# Redesigning a nanobody against RsbW, change by change

The target is the bacterial serine-protein kinase RsbW.

Target sequence: MPSTQATRSPQRERRVVLTIPARSDYLVLTRLALAAICRAAEFELADVADLKLAVTEAAEAFMDEAPAAQRPPAAATRTLAIDFRLDRDALHIELSCPGGTGGRGLPELARAIITATVDEFDAGDDRLTLVKRLPSARV

Starting nanobody, numbered sequentially along its chain: EVQLVESGGGVVQPGGSLRLSCVASRIILSRFYNAWYRQTPGNQRDWLATILRGGGTLYADSVKGRFTVSRDNAKNTVYLQMNSLRPEDTALYYCRDLLHDYWGQGTLVTVSS

Backbone model:
Amino acid sequence: MPSTQATRSPQRERRVVLTIPARSDYLVLTRLALAAICRAAEFELADVADLKLAVTEAAEAFMDEAPAAQRPPAAATRTLAIDFRLDRDALHIELSCPGGTGGRGLPELARAIITATVDEFDAGDDRLTLVKRLPSARV
Amino acid sequence: EVQLVESGGGVVQPGGSLRLSCVASRIILSRFYNAWYRQTPGNQRDWLATILRGGGTLYADSVKGRFTVSRDNAKNTVYLQMNSLRPEDTALYYCRDLLHDYWGQGTLVTVSS
Repeated sequence: MPSTQATRSPQRERRVVLTIPARSDYLVLTRLALAAICRAAEFELADVADLKLAVTEAAEAFMDEAPAAQRPPAAATRTLAIDFRLDRDALHIELSCPGGTGGRGLPELARAIITATVDEFDAGDDRLTLVKRLPSARV
Repeated sequence: EVQLVESGGGVVQPGGSLRLSCVASRIILSRFYNAWYRQTPGNQRDWLATILRGGGTLYADSVKGRFTVSRDNAKNTVYLQMNSLRPEDTALYYCRDLLHDYWGQGTLVTVSS
């Protein structure tokens, strides 16, 4: 849900939103946030490894790839928002770059990795969504 | 320090087969995502195949059906079986650990027409 409603979130949901410059050297912040959330959700280590790889590949789709000499001034650098939402059933991750031109045309490897490591994946022009079900969800 | 070492490259005729090997020091390859790439002079490295931590495999369309990636956990080795080789498969072939971005030094495959 992109819009904030006047209604309150469910008591058990946890939500973290991280905004970073769309540059690869800031991806470590995304992985740290993911690790903290996964620890709180008690994901198994294999799931954490899968999520780290999937989120890294997804975030790379939005990164500024221009050489440093050709990049615009820092004030014009695009930003990447990563919205982590944990409910009883799953971790939902939405990456977005408002007004950006990234996200489309994921590299073949990135798409293959994401599809193989998360339960649901949807790619739009300026956003990507990932869903990973909790181990305890709906037995 | 982790090192990945590729071997098994060589010269083969078109239609031939080769098996490449990738051995790691200091890490257990079965706990990581391993991939094969190739590179021709003046070009970027092209992804070919990946073996997932759980053993599942992924392939680029250009090699699907001809190449097979596998892993022998007892030998801590990842393989790339290449069949029906064509002159355009001539390249330097690399093994990569995707999570930590470790690369080997490459093994040369030449398919002479």

All structures and binding effects described here come from computation rather than measurement.

## 1. Arg53→Ala + Gly56→Lys

Q: In the binder's CDR2 loop, Arg53 forms a salt bridge with target Asp50, rests against Ala46 and hydrogen-bonds to its backbone. Binder Gly56 has no steady contact. What does changing both do?

A: It brings a predicted gain, and both changes are kept. Ala53 only grazes target Ala49 and Asp50, while Lys56 lies against Ala116. The salt bridge appears dispensable, though neither change can be credited alone.

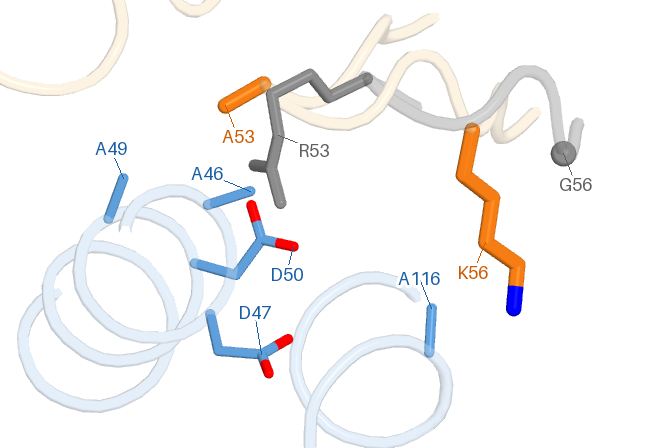
Arg53→Ala + Gly56→Lys, with old side chains gray, new ones orange, and target residues, including Ala46, Asp50 and Ala116, blue. Only one of the repeated predictions is pictured each time, with dashes for its possible hydrogen bonds; the text follows the consensus of the predictions, so the two can differ.

## 2. Lys56→Phe

Q: Binder Lys56 touches target Ala116. How does an aromatic ring fare there?

A: The predicted loss is large. No reliable binding arrangement emerges, so contacts cannot explain it.

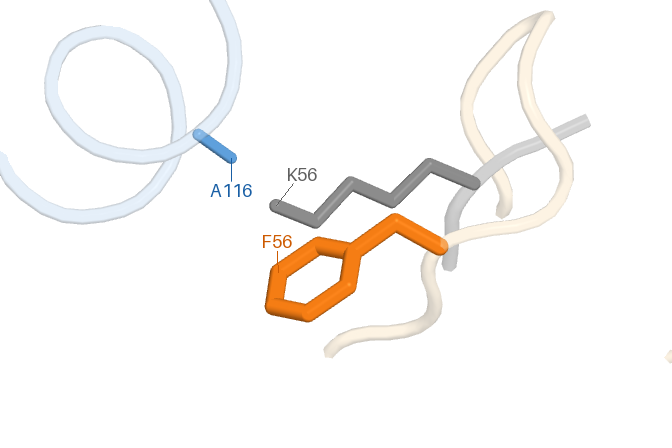
Lys56→Phe beside target Ala116.

## 3. Tyr33→Arg + Leu98→Lys

Q: Tyr33 in CDR1 hydrogen-bonds to target Ala49 and Asp50 and, like Leu98 in CDR3, sits against target Leu53. What if both become positively charged?

A: The modelled interface deteriorates. Lys98 forms salt bridges with target Glu57 and Glu60, but Arg33 retains only the Leu53 contact. The new charge pairs probably cannot repay the lost hydrogen bonds and nonpolar packing.

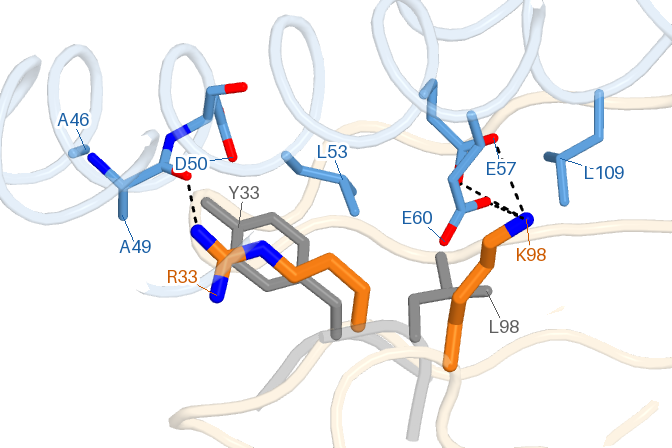
Tyr33→Arg + Leu98→Lys with target Asp50, Leu53, Glu57 and Glu60.

## 4. Leu52→Thr + Leu99→Met

Q: Binder Leu52 brushes target Asp50, Leu53, Ala116 and Thr117, while binder Leu99 leans on Leu53. What follows from replacing both leucines?

A: The pair is predicted to be very damaging. Thr52 has no steady contact, and Met99 meets target Lys52 instead. Binder Tyr33 loses its bond to the Asp50 backbone, and Lys56 its packing against Ala116. Leu52 may support its neighbours, but its effect is not isolated.

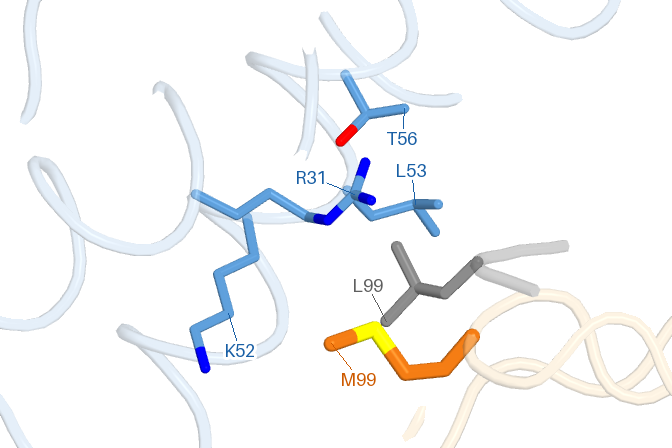
Leu99→Met near target Lys52 and Leu53.

## 5. Leu52→Met + Leu58→Met + Arg96→Leu + Leu99→Val

Q: Binder Leu58 covers target Ala112, Ile113 and Ala116, and Arg96 skims target Leu109. What if they change along with the same two leucines?

A: A large predicted loss follows. The nanobody cannot be placed with confidence, leaving the responsible change unknown.

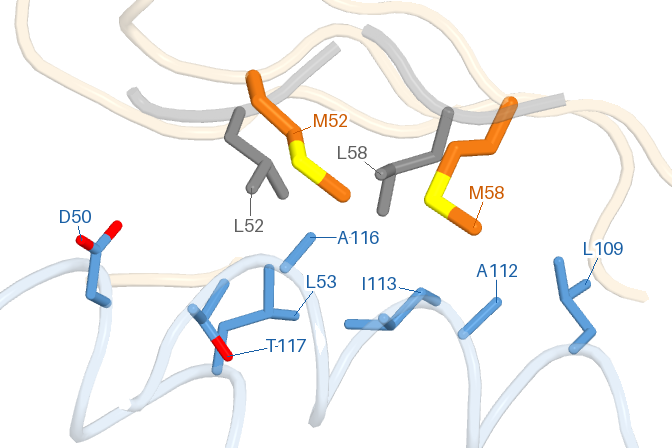
Leu52→Met and Leu58→Met with target Leu53, Ala112, Ile113 and Ala116.

## 6. Leu98→Tyr

Q: Binder Leu98 rests on target Leu53. What does a tyrosine do here?

A: It is predicted to be damaging. Tyr98 touches target Leu53, Thr56 and Glu57, hydrogen-bonding to the last. However, the nanobody shifts, breaking hydrogen bonds from its Tyr33 to the target's Asp50 backbone and from its Asp61 backbone to Glu108. Accommodating the ring seems to cost contacts elsewhere.

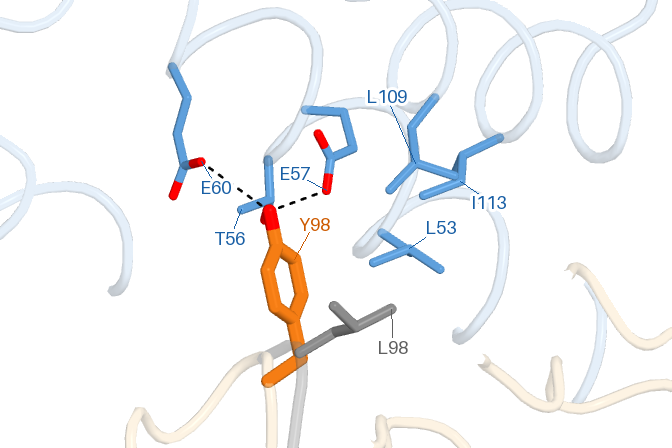
Leu98→Tyr with target Leu53, Thr56 and Glu57.

## 7. Gly54→Ser

Q: Gly54 in CDR2 has no stable target contact. What does a small polar side chain change?

A: The modelled interface improves, and Ser54 joins the best design so far. Its side chain and backbone hydrogen-bond to target Asp50, as does the binder's Ala53 backbone, while Tyr33 gives up its bonds to that residue. Binder Leu52 now presses against Asp50, and Lys56 trades packing for a bond to the target's Ala116 backbone. Serine probably helps the loop cradle the carboxylate with hydrogen-bond donors.

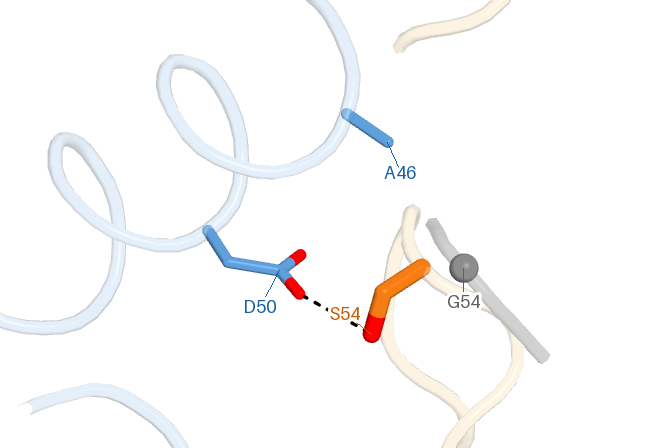
Gly54→Ser near target Ala46 and Asp50.

## 8. Tyr33→His

Q: Binder Tyr33 now touches target Ala49 and Leu53 and bonds to the Ala49 backbone. How does a smaller ring compare?

A: Histidine is predicted to be tolerated, without advantage, and is not adopted here. It preserves those contacts and also touches target Asp50, suggesting that either polar ring can serve.

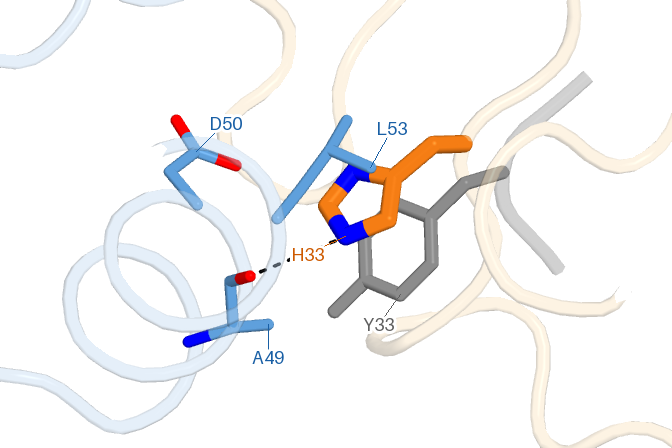
Tyr33→His with target Ala49, Asp50 and Leu53.

## 9. Leu99→Met

Q: Binder Leu99 now contacts target Arg31, Leu53 and Thr56. What does methionine do on its own?

A: Predicted binding is essentially unchanged, so the best design so far stands. Met99 exchanges target Thr56 for Lys52, apparently an even trade. This points toward Leu52→Thr as the problem in candidate 4, although the background differs.

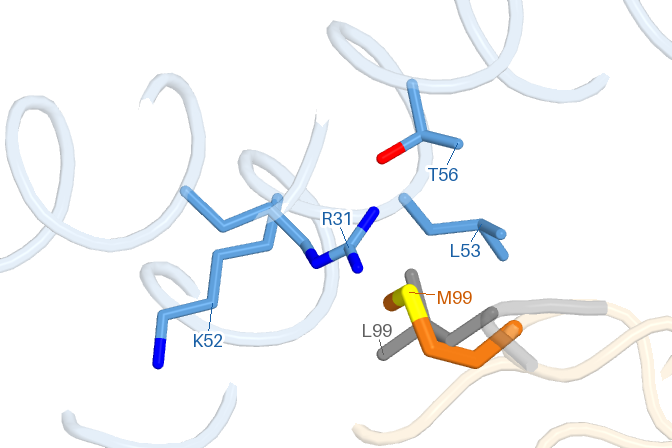
Leu99→Met among target Arg31, Lys52, Leu53 and Thr56.

## 10. Leu29→Ile + Tyr33→His + Leu58→Ile + Leu99→Met

Q: Binder Leu29 has no steady contact, while Leu58 lies on target Ala112 and Ile113. What if both become isoleucine alongside the previous two changes?

A: The combination is predicted to be advantageous, and all four carry forward. Ile29 still makes no steady contact, Ile58 keeps the same partners, and His33 and Met99 behave as they do singly. The contacts do not explain the gain, which may come from the isoleucines or from the combination.

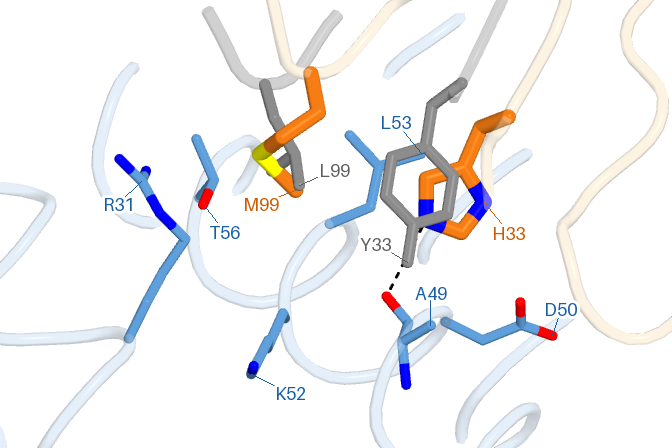
Tyr33→His and Leu99→Met with target Arg31, Ala49, Lys52 and Leu53.

## 11. His33→Tyr + Leu98→Trp

Q: Binder His33 contacts target Ala49, Asp50 and Leu53, sharing the last with Leu98. How do two larger side chains fare?

A: The modelled interface deteriorates sharply. Trp98 keeps target Leu53 and hydrogen-bonds to Glu57, but Tyr33 sits on Leu53 and Ile113 without the Ala49 bond. Binder Met99 also loses target Lys52. Since tyrosine serves at position 33 earlier, tryptophan's bulk is the likelier cause.

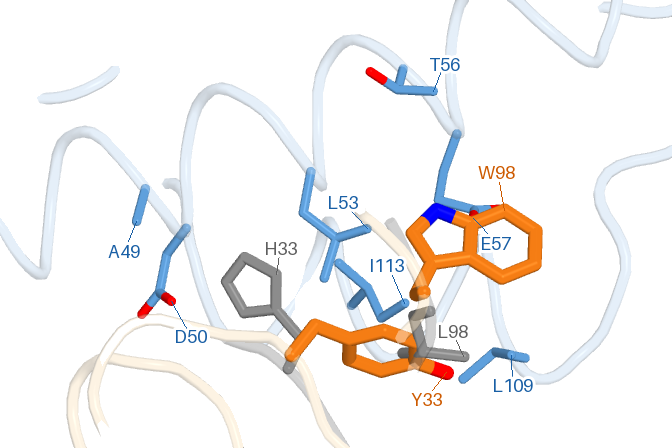
His33→Tyr + Leu98→Trp with target Ala49, Leu53, Glu57 and Ile113.

## 12. His33→Tyr + Leu98→Phe

Q: Starting again from binder His33 and Leu98, both on target Leu53, what if tyrosine is paired with phenylalanine?

A: The result is a predicted loss. Tyr33 bonds to the target's Ala49 and Asp50 backbones, and Phe98 reaches Leu53, Leu109 and Ile113. Binder Met99, however, loses target Lys52 and Leu53, perhaps displaced by the neighbouring ring.

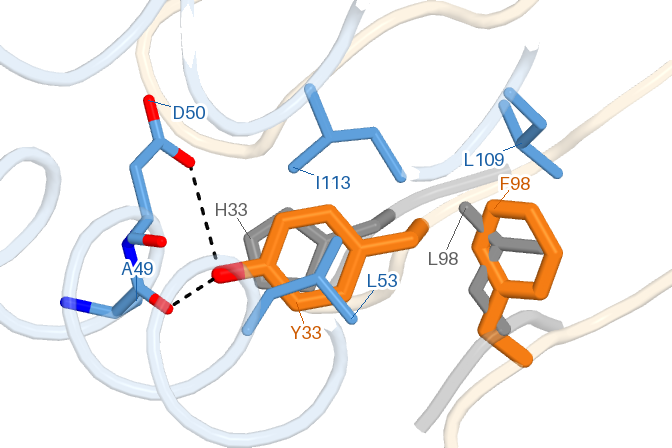
His33→Tyr + Leu98→Phe with target Ala49, Leu53, Leu109 and Ile113.

## 13. Arg31→Phe

Q: The binder's own Arg31, in CDR1, lightly touches target Ala49. Does exchanging its charge for a ring matter?

A: The change is predicted to be neutral and is not kept. Phe31 makes the same glancing contact, suggesting a peripheral position.

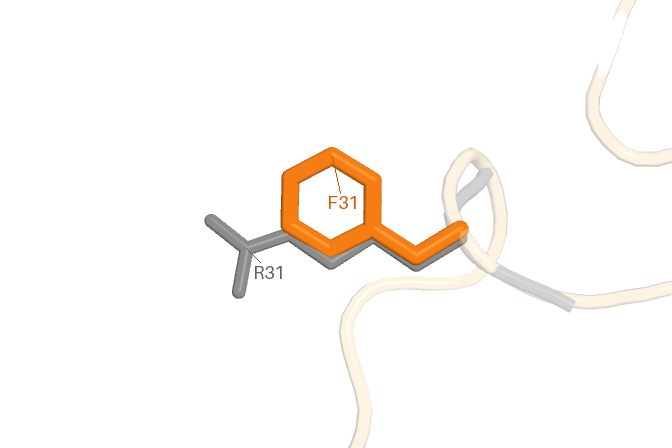
Arg31→Phe, with no target residue close enough to be drawn.

## 14. Thr50→Leu + Ser54→Ile + Ile58→Asp + Leu98→Phe

Q: Binder Thr50 grazes target Leu109, Ser54 bonds to Asp50, Ile58 covers Ala112 and Ile113, and Leu98 meets Leu53. What happens when all four change?

A: The predicted loss is large, with no dependable model of the complex. Removing serine's hydroxyl and placing a charge against a nonpolar patch are plausible causes, but neither is tested alone.

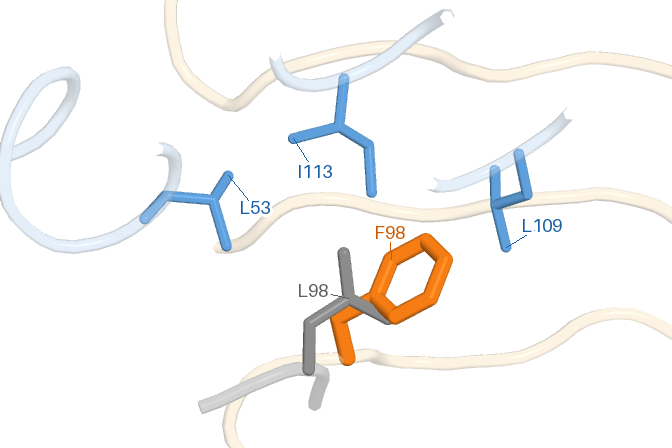
Leu98→Phe near target Leu53, Leu109 and Ile113.

## 15. His33→Trp + Ser54→Lys + Lys56→His + Ile58→Leu

Q: Binder His33, Ser54 and Lys56 hydrogen-bond to target Ala49, Asp50 and Ala116 respectively, while Ile58 rests on Ala112 and Ile113. What does replacing this set do?

A: It is predicted to be damaging. Lys54 forms salt bridges with target Glu44 and Asp47, and Leu58 keeps the same partners. But only the backbone of position 54 still bonds to Asp50, Trp33 lacks the Ala49 bond, and His56 scarcely reaches Ala116. Those losses may outweigh the added charge pairs.

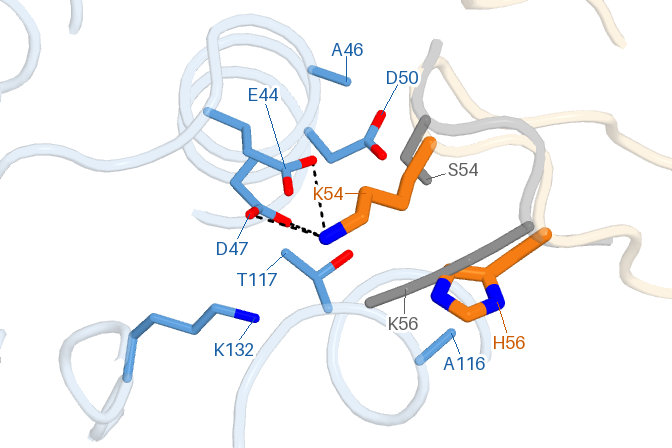
Ser54→Lys and Lys56→His with target Glu44, Asp47, Asp50 and Ala116.

## What the predictions favor

Candidate 10 is the overall best, with a confidently modelled interface and a large predicted gain over the start. It carries Leu29→Ile + Tyr33→His + Arg53→Ala + Gly54→Ser + Gly56→Lys + Leu58→Ile + Leu99→Met.

Final sequence: EVQLVESGGGVVQPGGSLRLSCVASRIIISRFHNAWYRQTPGNQRDWLATILASGKTIYADSVKGRFTVSRDNAKNTVYLQMNSLRPEDTALYYCRDLMHDYWGQGTLVTVSS

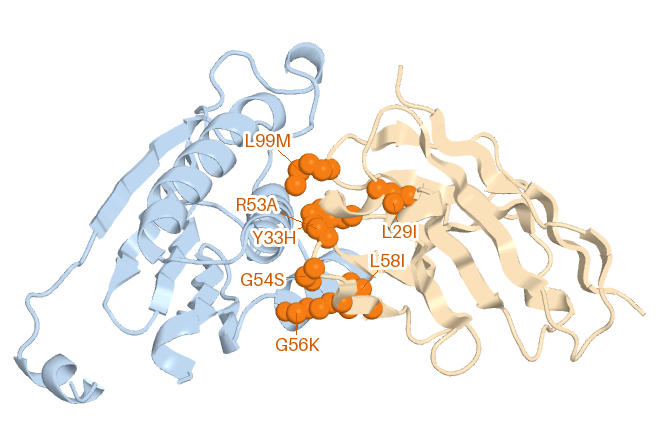
The final complex, with the target pale blue, the binder pale orange and side chains that differ from the start as orange spheres.

The predictions favor a binder that surrounds target Asp50 with hydrogen-bond donors, here Ser54 and the Ala53 backbone, with Leu52 packed alongside. A polar ring at binder position 33, histidine or tyrosine, bonds to the target's Ala49 backbone, and Lys56 reaches that of Ala116.

The nonpolar faces of the target's helices suit aliphatic side chains: binder Leu98 and leucine or methionine at 99 against target Leu53, and isoleucine or leucine at 58 against Ala112 and Ile113. Framework Trp47 adds packing against target Glu108 and Leu109.

The predictions disfavor phenylalanine at binder position 56 and aromatic rings at 98, and caution against replacing Leu52, though that is tested only in combinations. They also argue against adding salt bridges at the expense of existing hydrogen bonds and packing.